The binder covers a mostly helical surface of GTP cyclohydrolase from a Coxiellaceae bacterium, where aromatic rings and small alanine and serine side chains lie among charged residues.

Target sequence: MHMFIIELTYTQPIDIVEQWLASHKAYLQEHFASGEFIASGPKIPRDGGIIVCIADQKSIQALIEEDPFYQQGIAEFRVREFKVSRHHDALKRLVDSDSSA

Starting design, a 79-residue minibinder: SRPERFRLIQFLMAAEEVLFETGDERAALEVFDRLAEEFLEEYRSDPDYSEEEAESLREYAEYVRELLEEAARSSRRQA

In silico complex, binder last:
């Protein structure tokens, strides 16, 4: 099971970011509904955001390219991949999809 | 279902552009509603048509429309 930390860093003023916020929220909701996104939120201080997701290397770029913030060029995206060695019991079902083999 | 939902997000983006270029919430909602209605009518002719999926898409269209309305309210409060 692979997880990704997607860090967004805004490259446009906050008023431009807010212009596309509704569509960004809709995008997030689709991936939360699918179970691909586990958590997301603004950074502190709010110069971007974090998305925590389950994906593989082949799909992560497609997920990023679906984001209106990517499509409108208002954030830089930095991706860190890791293999899940340990996780909270609440995540067991999401993390163990590959482990039964 | 997922490709159809992303089409509705694309329509929301078109409406967002109208909203922030013009400041006209009604014009933005009309753009979204026209595009969504045309798409949902087109879906009725899909060989894989499902009433369950059609209902789900209508519910999703309402959800994304509410996000646009929320954006318009936030824009007015910031001015």
């Amino acid at each position: 099971m692979h997880m990704f930390i997607i860090e967004l860093t805004y490259t446009q003023p906050i008023d431009i970011v807010e212009q596309w916020l509704a569509s960004h929220k809709a995008y997030l909701q689709e991936h939360f509904a699918s179970g691909e996104f586990i958590a997301s939120g603004p950074k502190i201080p709010r110069d971007g955001g974090i998305i925590v997701c389950i994906a593989d290397q082949k799909s992560i770029q497609a997920l990023i390219e679906e984001d209106p913030f990517y499509q409108q060029g208002i954030a830089e995206f930095r991706v860190r991949e890791f293999k899940v060695s340990r996780h909270h019991d609440a995540l067991k079902r999401l993390v163990d999809s590959d482990s039964s083999a | 279902s997922r490709p159809e939902r992303f089409r509705l997000i694309q329509f929301l983006m078109a409406a967002e552009e109208v909203l922030f270029e013009t400041g006209d919430e009604r014009a933005a909602l009309e753009v979204f509603d026209r595009l969504a209605e045309e798409f949902l009518e087109e879906y009725r002719s899909d060989p894989d048509y499902s009433e369950e999926e059609a209902e789900s898409l209508r519910e999703y269209a309402e959800y994304v429309r509410e996000l646009l309305e929320e954006a318009a309210r936030s824009s007015r409060r910031q001015a």

All structures and outcomes here are computed predictions, untested by experiment. The binder meets the target with helices 1 and 3. Each variant adds substitutions to the best binder so far, called the working design, and is compared with it.

Problem. Evaluate p.Phe20Ile with p.Ala54Leu: better binder, worse binder, or equivalent?

Solution. A worse binder, by prediction, so the starting design stays. In helix 1, Phe20 rests against target Gln19, and the branched isoleucine touches both Gln19 and Trp20. Binder position 54, in helix 3, has no steady target contact in either form. These contacts do not explain the decline.

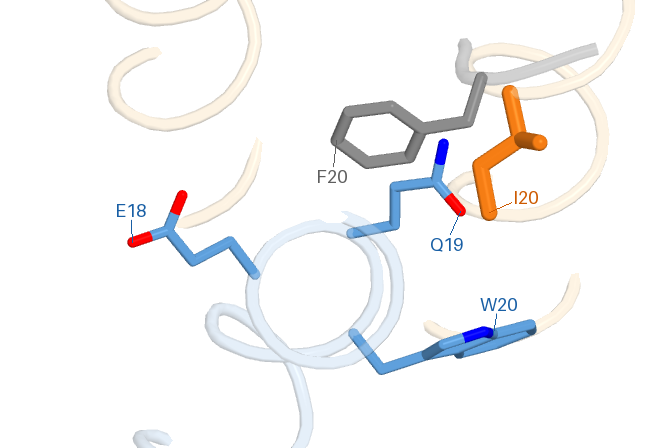
The p.Phe20Ile substitution, with the old side chain gray, the new one orange, and target Glu18, Gln19 and Trp20 blue. Each close-up shows one of several predicted models, with close polar atoms joined by dashes; the text counts only contacts that most of the models share.

Problem. Good or bad for binding: p.Glu17Arg with p.Ser74Arg?

Solution. Good, as modelled, and both enter the working design. In helix 1, Glu17 only grazes target Trp20, whereas arginine lies against that ring and hydrogen-bonds to target Gln72. In helix 3, position 74 goes from no steady contact to placing a positive charge near target Lys25, which looks unfavorable, but binder Glu70 gains a salt bridge to that lysine. The gains may outweigh the repulsion, though neither substitution can be credited separately.

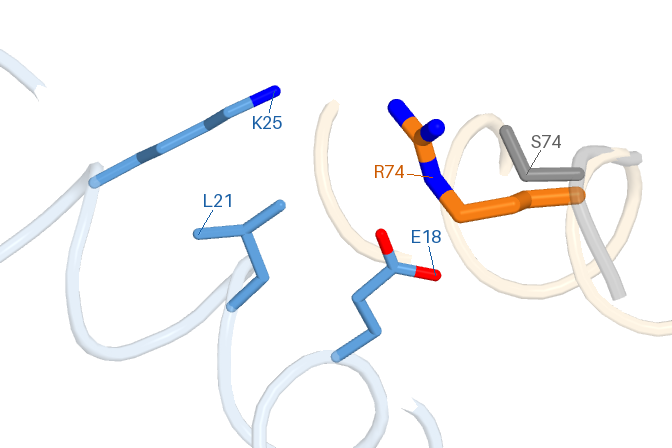
The p.Ser74Arg substitution beside target Glu18, Leu21 and Lys25.

Problem. Is p.Glu16Asp with p.Tyr60Phe an upgrade?

Solution. No, it is a large predicted downgrade and is discarded. Glu16, in helix 1, hydrogen-bonds to the backbone of target Ala22 and Ser23 and to the Ser23 side chain. Aspartate, one carbon shorter, loses the Ala22 bond, probably for lack of reach. In helix 3, Phe60 touches target Gln29 and Glu30 but lacks the hydroxyl that bonds tyrosine to the backbone of target Ala26. Binder Glu70 also loses its salt bridge.

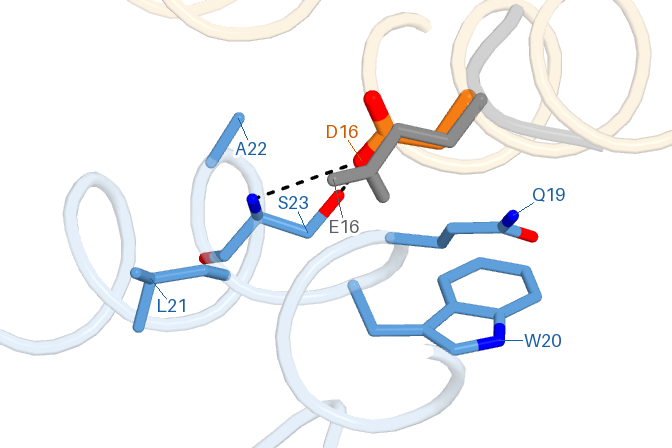
The p.Glu16Asp substitution with target Trp20, Ala22 and Ser23.

Problem. Should we worry that p.Phe6Lys might wreck binding?

Solution. No, it is expected to enhance binding, and it joins the working design. Both side chains at this helix 1 position lie against target Glu66. Lysine keeps that contact while bringing a positive charge near the acid, a plausible reason for the gain.

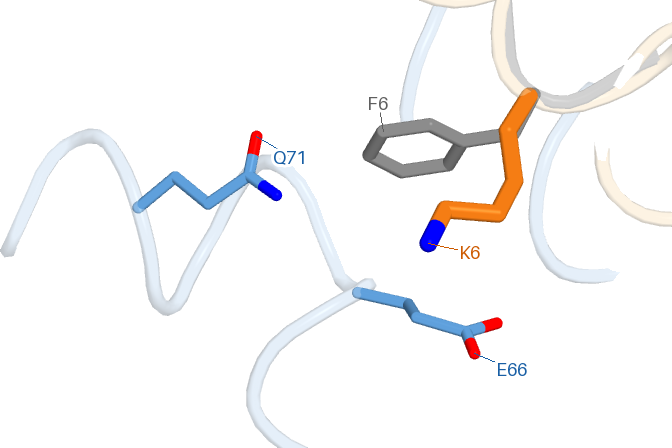
The p.Phe6Lys substitution near target Glu66 and Gln71.

Problem. Can the variant with p.Glu16Asn and p.Phe20Ile out-bind the working design?

Solution. No, it is predicted to fall far short and is dropped. Binder Asn16 bonds to the target's Gln19 backbone and Ser23 side chain, but gives up the backbone bonds to Ala22 and Ser23. Binder Leu12 also loses touch with target Ala22. Since Ile20 keeps the same partners as phenylalanine, the shorter, uncharged residue at binder position 16 is the likelier cause.

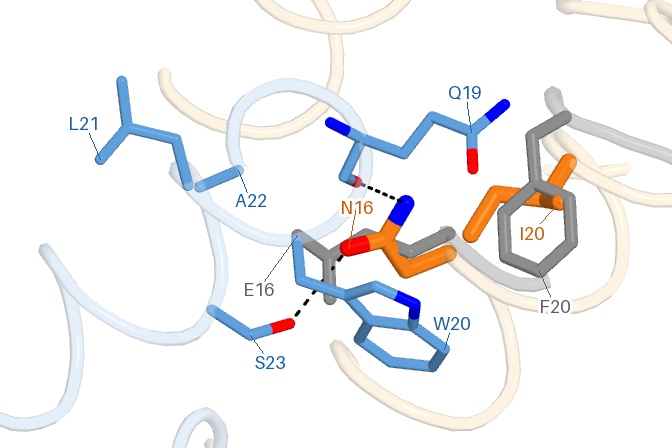
The p.Glu16Asn and p.Phe20Ile substitutions along target Gln19 through Ser23.

Problem. Evaluate p.Tyr60Phe alone: better binder, worse binder, or equivalent?

Solution. About equivalent in the prediction, so tyrosine stays. Phenylalanine replaces the hydrogen bond to target Ala26 with nonpolar contact, and binder Arg5 loses its salt bridge to target Glu30. The hydroxyl seems dispensable, which points to p.Glu16Asp as the main liability in the earlier pairing.

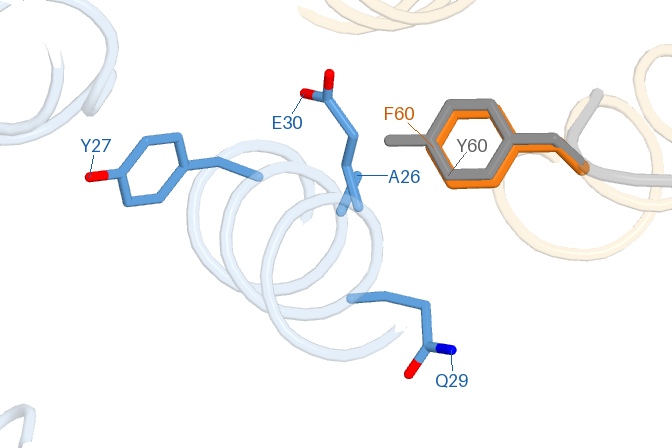
The p.Tyr60Phe substitution with target Ala26, Tyr27, Gln29 and Glu30.

Problem. Good or bad for binding: p.Arg2Val, p.Ile9Phe and p.Leu67Glu together?

Solution. Very bad, by prediction, and none is kept. In the working design, Arg2 of helix 1 pairs with target Glu36, Ile9 of the same helix fits against target Ala26 and Tyr27, and Leu67 of helix 3 covers target Ala22, Lys25 and Ala26. The variant cannot be placed reliably, so its contacts are unknown. A lost charge pair, a bulky ring or an acid facing alanines could each contribute.

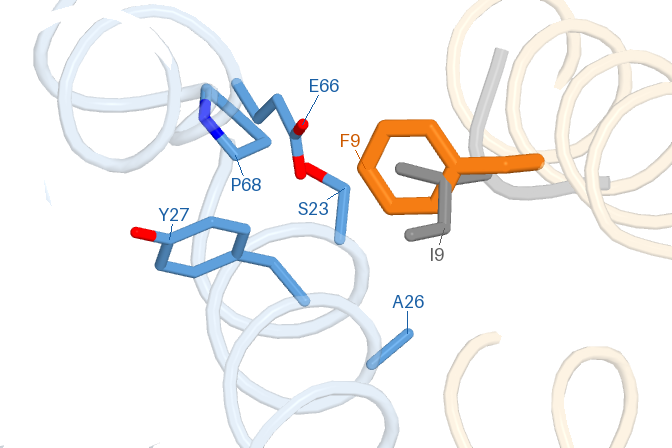
The p.Ile9Phe substitution among target Ala26, Tyr27 and Pro68.

Problem. Is the combination of p.Arg2His, p.Arg5Glu and p.Glu16Val an upgrade?

Solution. No, it is a steep computed downgrade and is set aside. No trustworthy bound arrangement emerges, leaving only the old contacts as evidence. The two helix 1 arginines form salt bridges with target Glu36 and Glu30, and glutamate at binder position 5 would presumably repel the latter. Valine's side chain can make none of binder Glu16's hydrogen bonds.

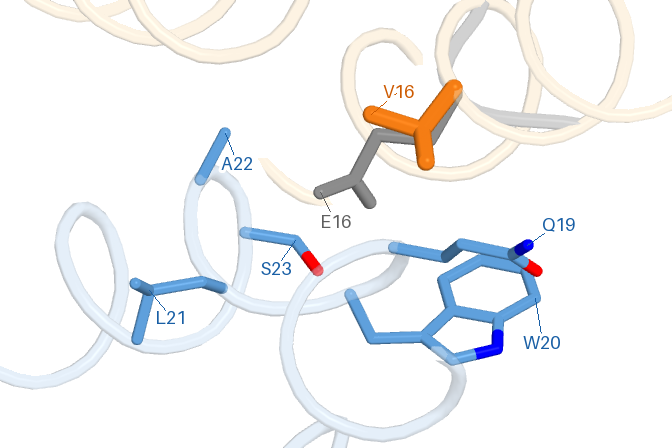
The p.Glu16Val substitution, overlaid on the earlier design's pose, with target Trp20, Ala22 and Ser23.

Problem. Is there reason to fear that p.Glu16Trp with p.Arg74Val will spoil binding?

Solution. Yes, binding is predicted to worsen greatly, and the working design stands. The variant's position on the target is uncertain. Valine removes a positive charge near target Lys25, but tryptophan puts a large ring where a carboxylate bonds to target Ala22 and Ser23. That loss probably exceeds any relief from repulsion.

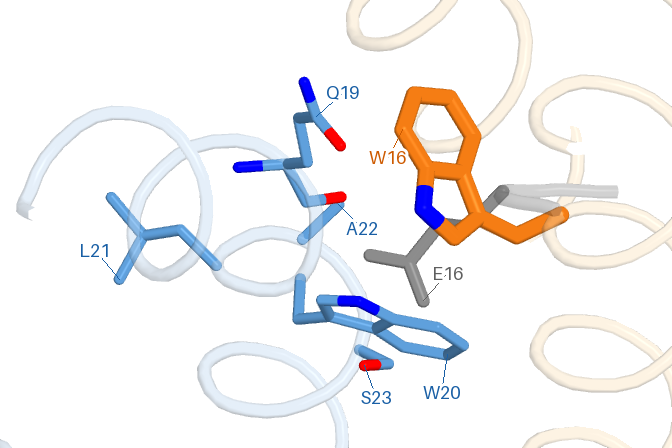
The p.Glu16Trp substitution beside target Trp20, Ala22 and Ser23.

Problem. Can a variant carrying p.Phe20Ile, p.Phe39His and p.Ala79Gln out-bind the working design?

Solution. Yes, as modelled it can, and all three are carried forward. Binder position 20 still touches target Gln19 and Trp20, while positions 39 (helix 2) and 79 (the terminal loop) make no steady target contact before or after. Elsewhere, binder Arg2 gains a hydrogen bond to target His31 and contact with Ser34, and binder Arg74 bonds to the backbone of target Glu18. Binder Lys6 loses its close packing against target Glu66. The cause is unresolved, especially as p.Phe20Ile also appears in poorer variants.

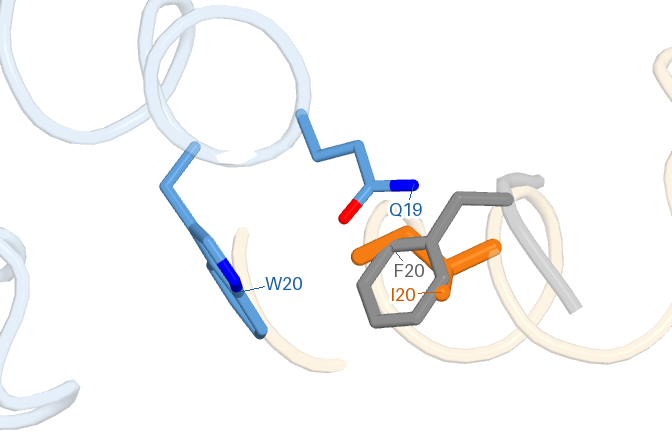
The p.Phe20Ile substitution with target Gln19 and Trp20.

Problem. Evaluate p.Tyr49Gly with p.Tyr60Phe: better, worse, or equivalent?

Solution. Roughly equivalent in predicted binding, so neither is adopted. Binder position 49, in a loop, has no lasting target contact either way. Binder Phe60 trades the backbone hydrogen bond for contact with target Ala26 and Gln29, and binder Arg2 leaves target Ser34. Again, an aromatic ring seems sufficient at position 60.

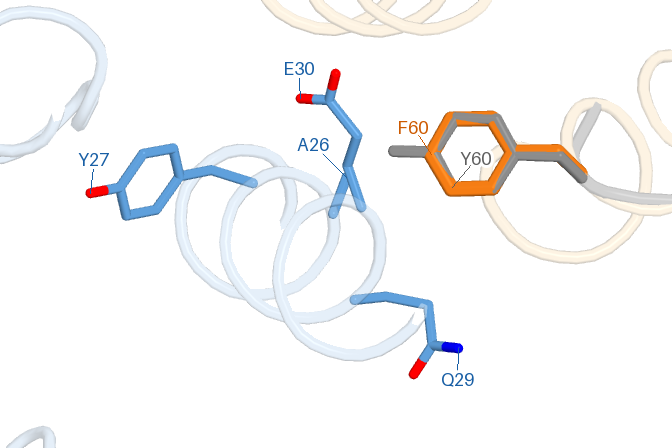
The p.Tyr60Phe substitution near target Ala26, Gln29 and Glu30.

Problem. Good or bad for binding: p.Ile9Leu with p.Tyr60Arg?

Solution. Bad, according to the prediction, and both are dropped. Leucine shifts binder position 9 from target Ala26 and Tyr27 to Ser23 and Pro68. Binder Arg60 keeps the bond to target Ala26 and adds a salt bridge to Glu30, but binder Arg2 loses its hold on target Glu30, His31 and Ser34. The arginines may compete for one acid, or leucine's different branching may fit less well.

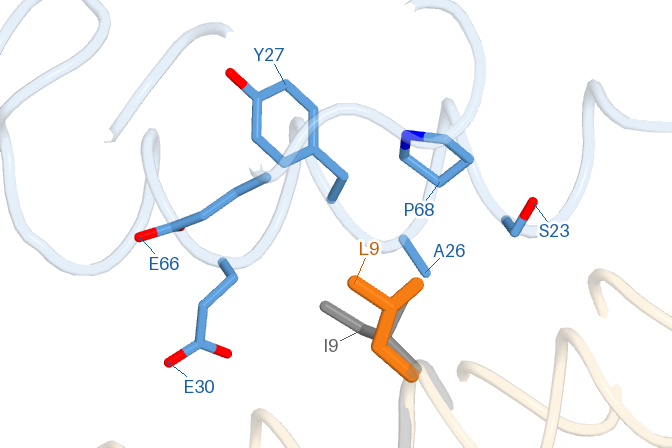
The p.Ile9Leu substitution among target Ser23, Ala26, Tyr27 and Pro68.

Problem. Is p.Glu16Asp with p.Arg74Glu an upgrade?

Solution. No, it is a large downgrade as computed, and is not kept. Binder Asp16 still bonds to the side chain of target Ser23 but loses both backbone bonds. Binder Glu74 gives up arginine's contacts with target Glu18 and Leu21 without pairing with Lys25. Binder Arg2 also leaves target His31 and Ser34, although binder Lys6 settles back against target Glu66. Aspartate's short reach is again a likely contributor.

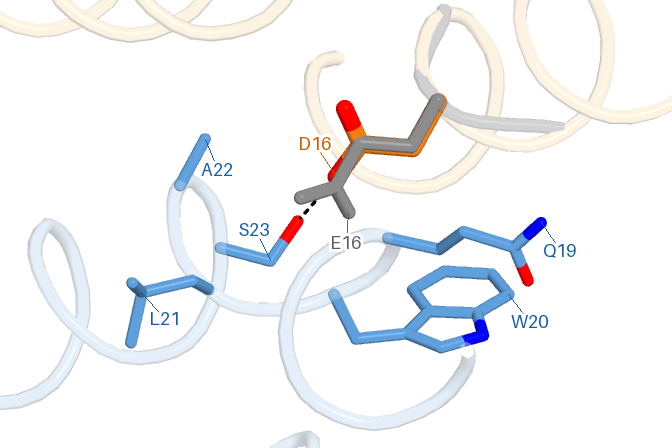
The p.Glu16Asp substitution along target Gln19 through Ser23.

Problem. Should we worry about what p.Arg2His does to binding?

Solution. No, predicted binding is about unchanged, and arginine stays. Binder Arg2 forms salt bridges with target Glu30 and Glu36 and meets His31 and Ser34, whereas histidine only brushes Glu30. Those contacts may be worth less than they appear, or new packing of binder Lys6 against target Glu66 and binder Tyr60 against target Glu30 may compensate.

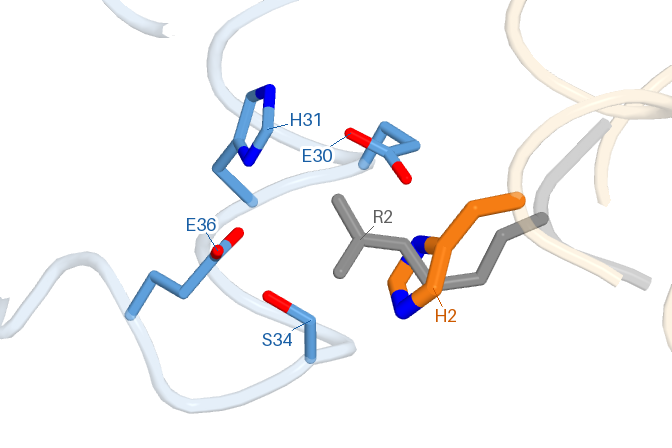
The p.Arg2His substitution with target Glu30, His31, Ser34 and Glu36.

Problem. Can the variant with p.Lys6Ile, p.Ile9His and p.Arg17Val out-bind the working design?

Solution. No, it falls far short in the prediction and is discarded. With no dependable model of the complex, any explanation rests on what is removed: lysine's salt bridge to target Glu66, isoleucine's nonpolar fit against target Ala26 and Tyr27, and arginine's long reach to target Trp20. Their shares cannot be separated.

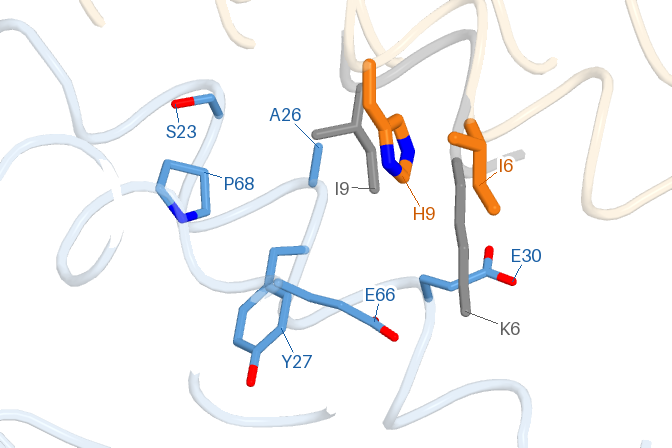
The p.Ile9His and p.Lys6Ile substitutions near target Ala26, Tyr27 and Glu66.

Problem. Evaluate p.Ile9Val: better binder, worse binder, or equivalent?

Solution. About equivalent, as modelled, so isoleucine remains. Valine is one carbon smaller but likewise branches next to the backbone, and it keeps the contacts with target Ala26 and Tyr27. That shared shape probably explains the tolerance.

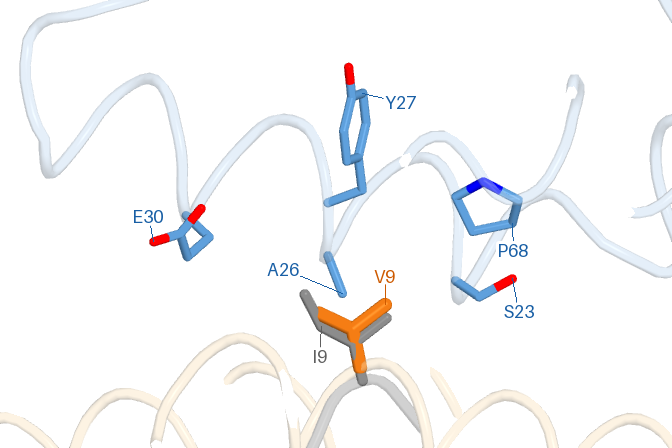
The p.Ile9Val substitution beside target Ala26 and Tyr27.

Problem. Good or bad for binding: p.Leu12Phe?

Solution. Very bad, by prediction, so leucine stays. In helix 1, Leu12 sits against target Ala22 and Ser23. Phenylalanine also reaches target Ala26, but binder Glu16 loses its backbone bond to target Ala22, and binder Leu67 loses contact with that alanine. Farther away, binder Arg2 leaves target Ser34 and binder Lys6 gains packing against target Glu66. The larger ring appears to wedge its neighbors away from a closely fitted patch.

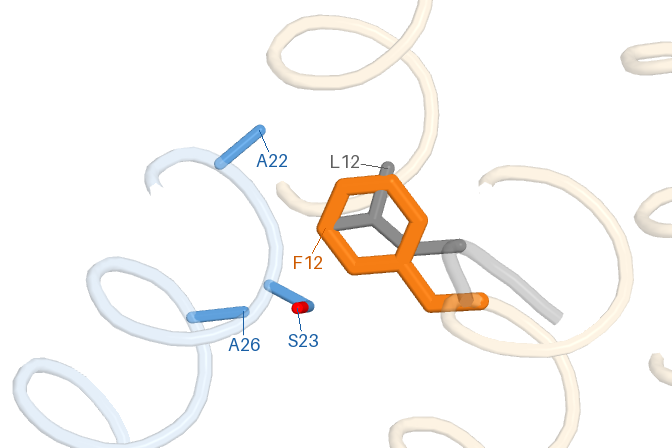
The p.Leu12Phe substitution with target Ala22, Ser23 and Ala26.

The best design overall carries p.Phe6Lys, p.Glu17Arg, p.Phe20Ile, p.Phe39His, p.Ser74Arg and p.Ala79Gln. It is predicted to bind far better than the starting design, with a confidently modelled interface.

Final sequence: SRPERKRLIQFLMAAERVLIETGDERAALEVFDRLAEEHLEEYRSDPDYSEEEAESLREYAEYVRELLEEAARRSRRQQ

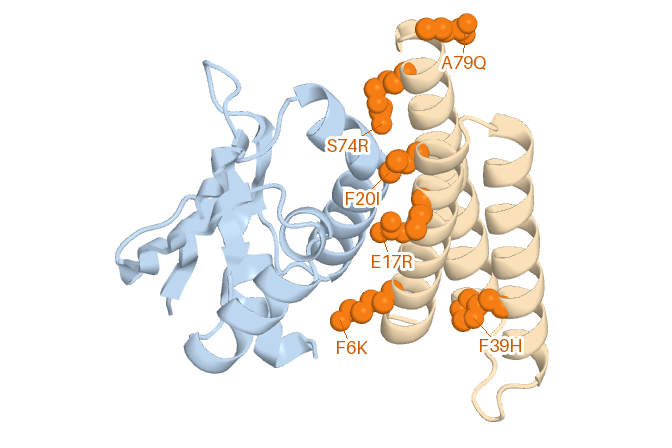
The whole final complex, with the target pale blue, the binder pale orange, and side chains that differ from the start as orange spheres.

The predictions favor a close fit around target Ala22 and Ser23, with glutamate at binder position 16 to reach their backbone and leucine at position 12. Every variant replacing Glu16 fares far worse, though each carries other substitutions too. Binder position 9 suits isoleucine or valine against target Ala26 and Tyr27. Binder Met13 and Leu67 supply further nonpolar contact, although neither is tested alone.

Around this core, the predictions favor lysine at binder position 6, facing target Glu66. Arginines at binder positions 17 and 74 are supported as a pair, and Ile20 only in combination. Position 60 accepts tyrosine or phenylalanine, and position 2 arginine or histidine. The changes to avoid are shortening or neutralizing Glu16, placing a bulky ring at position 12, and stripping several helix 1 contacts at once.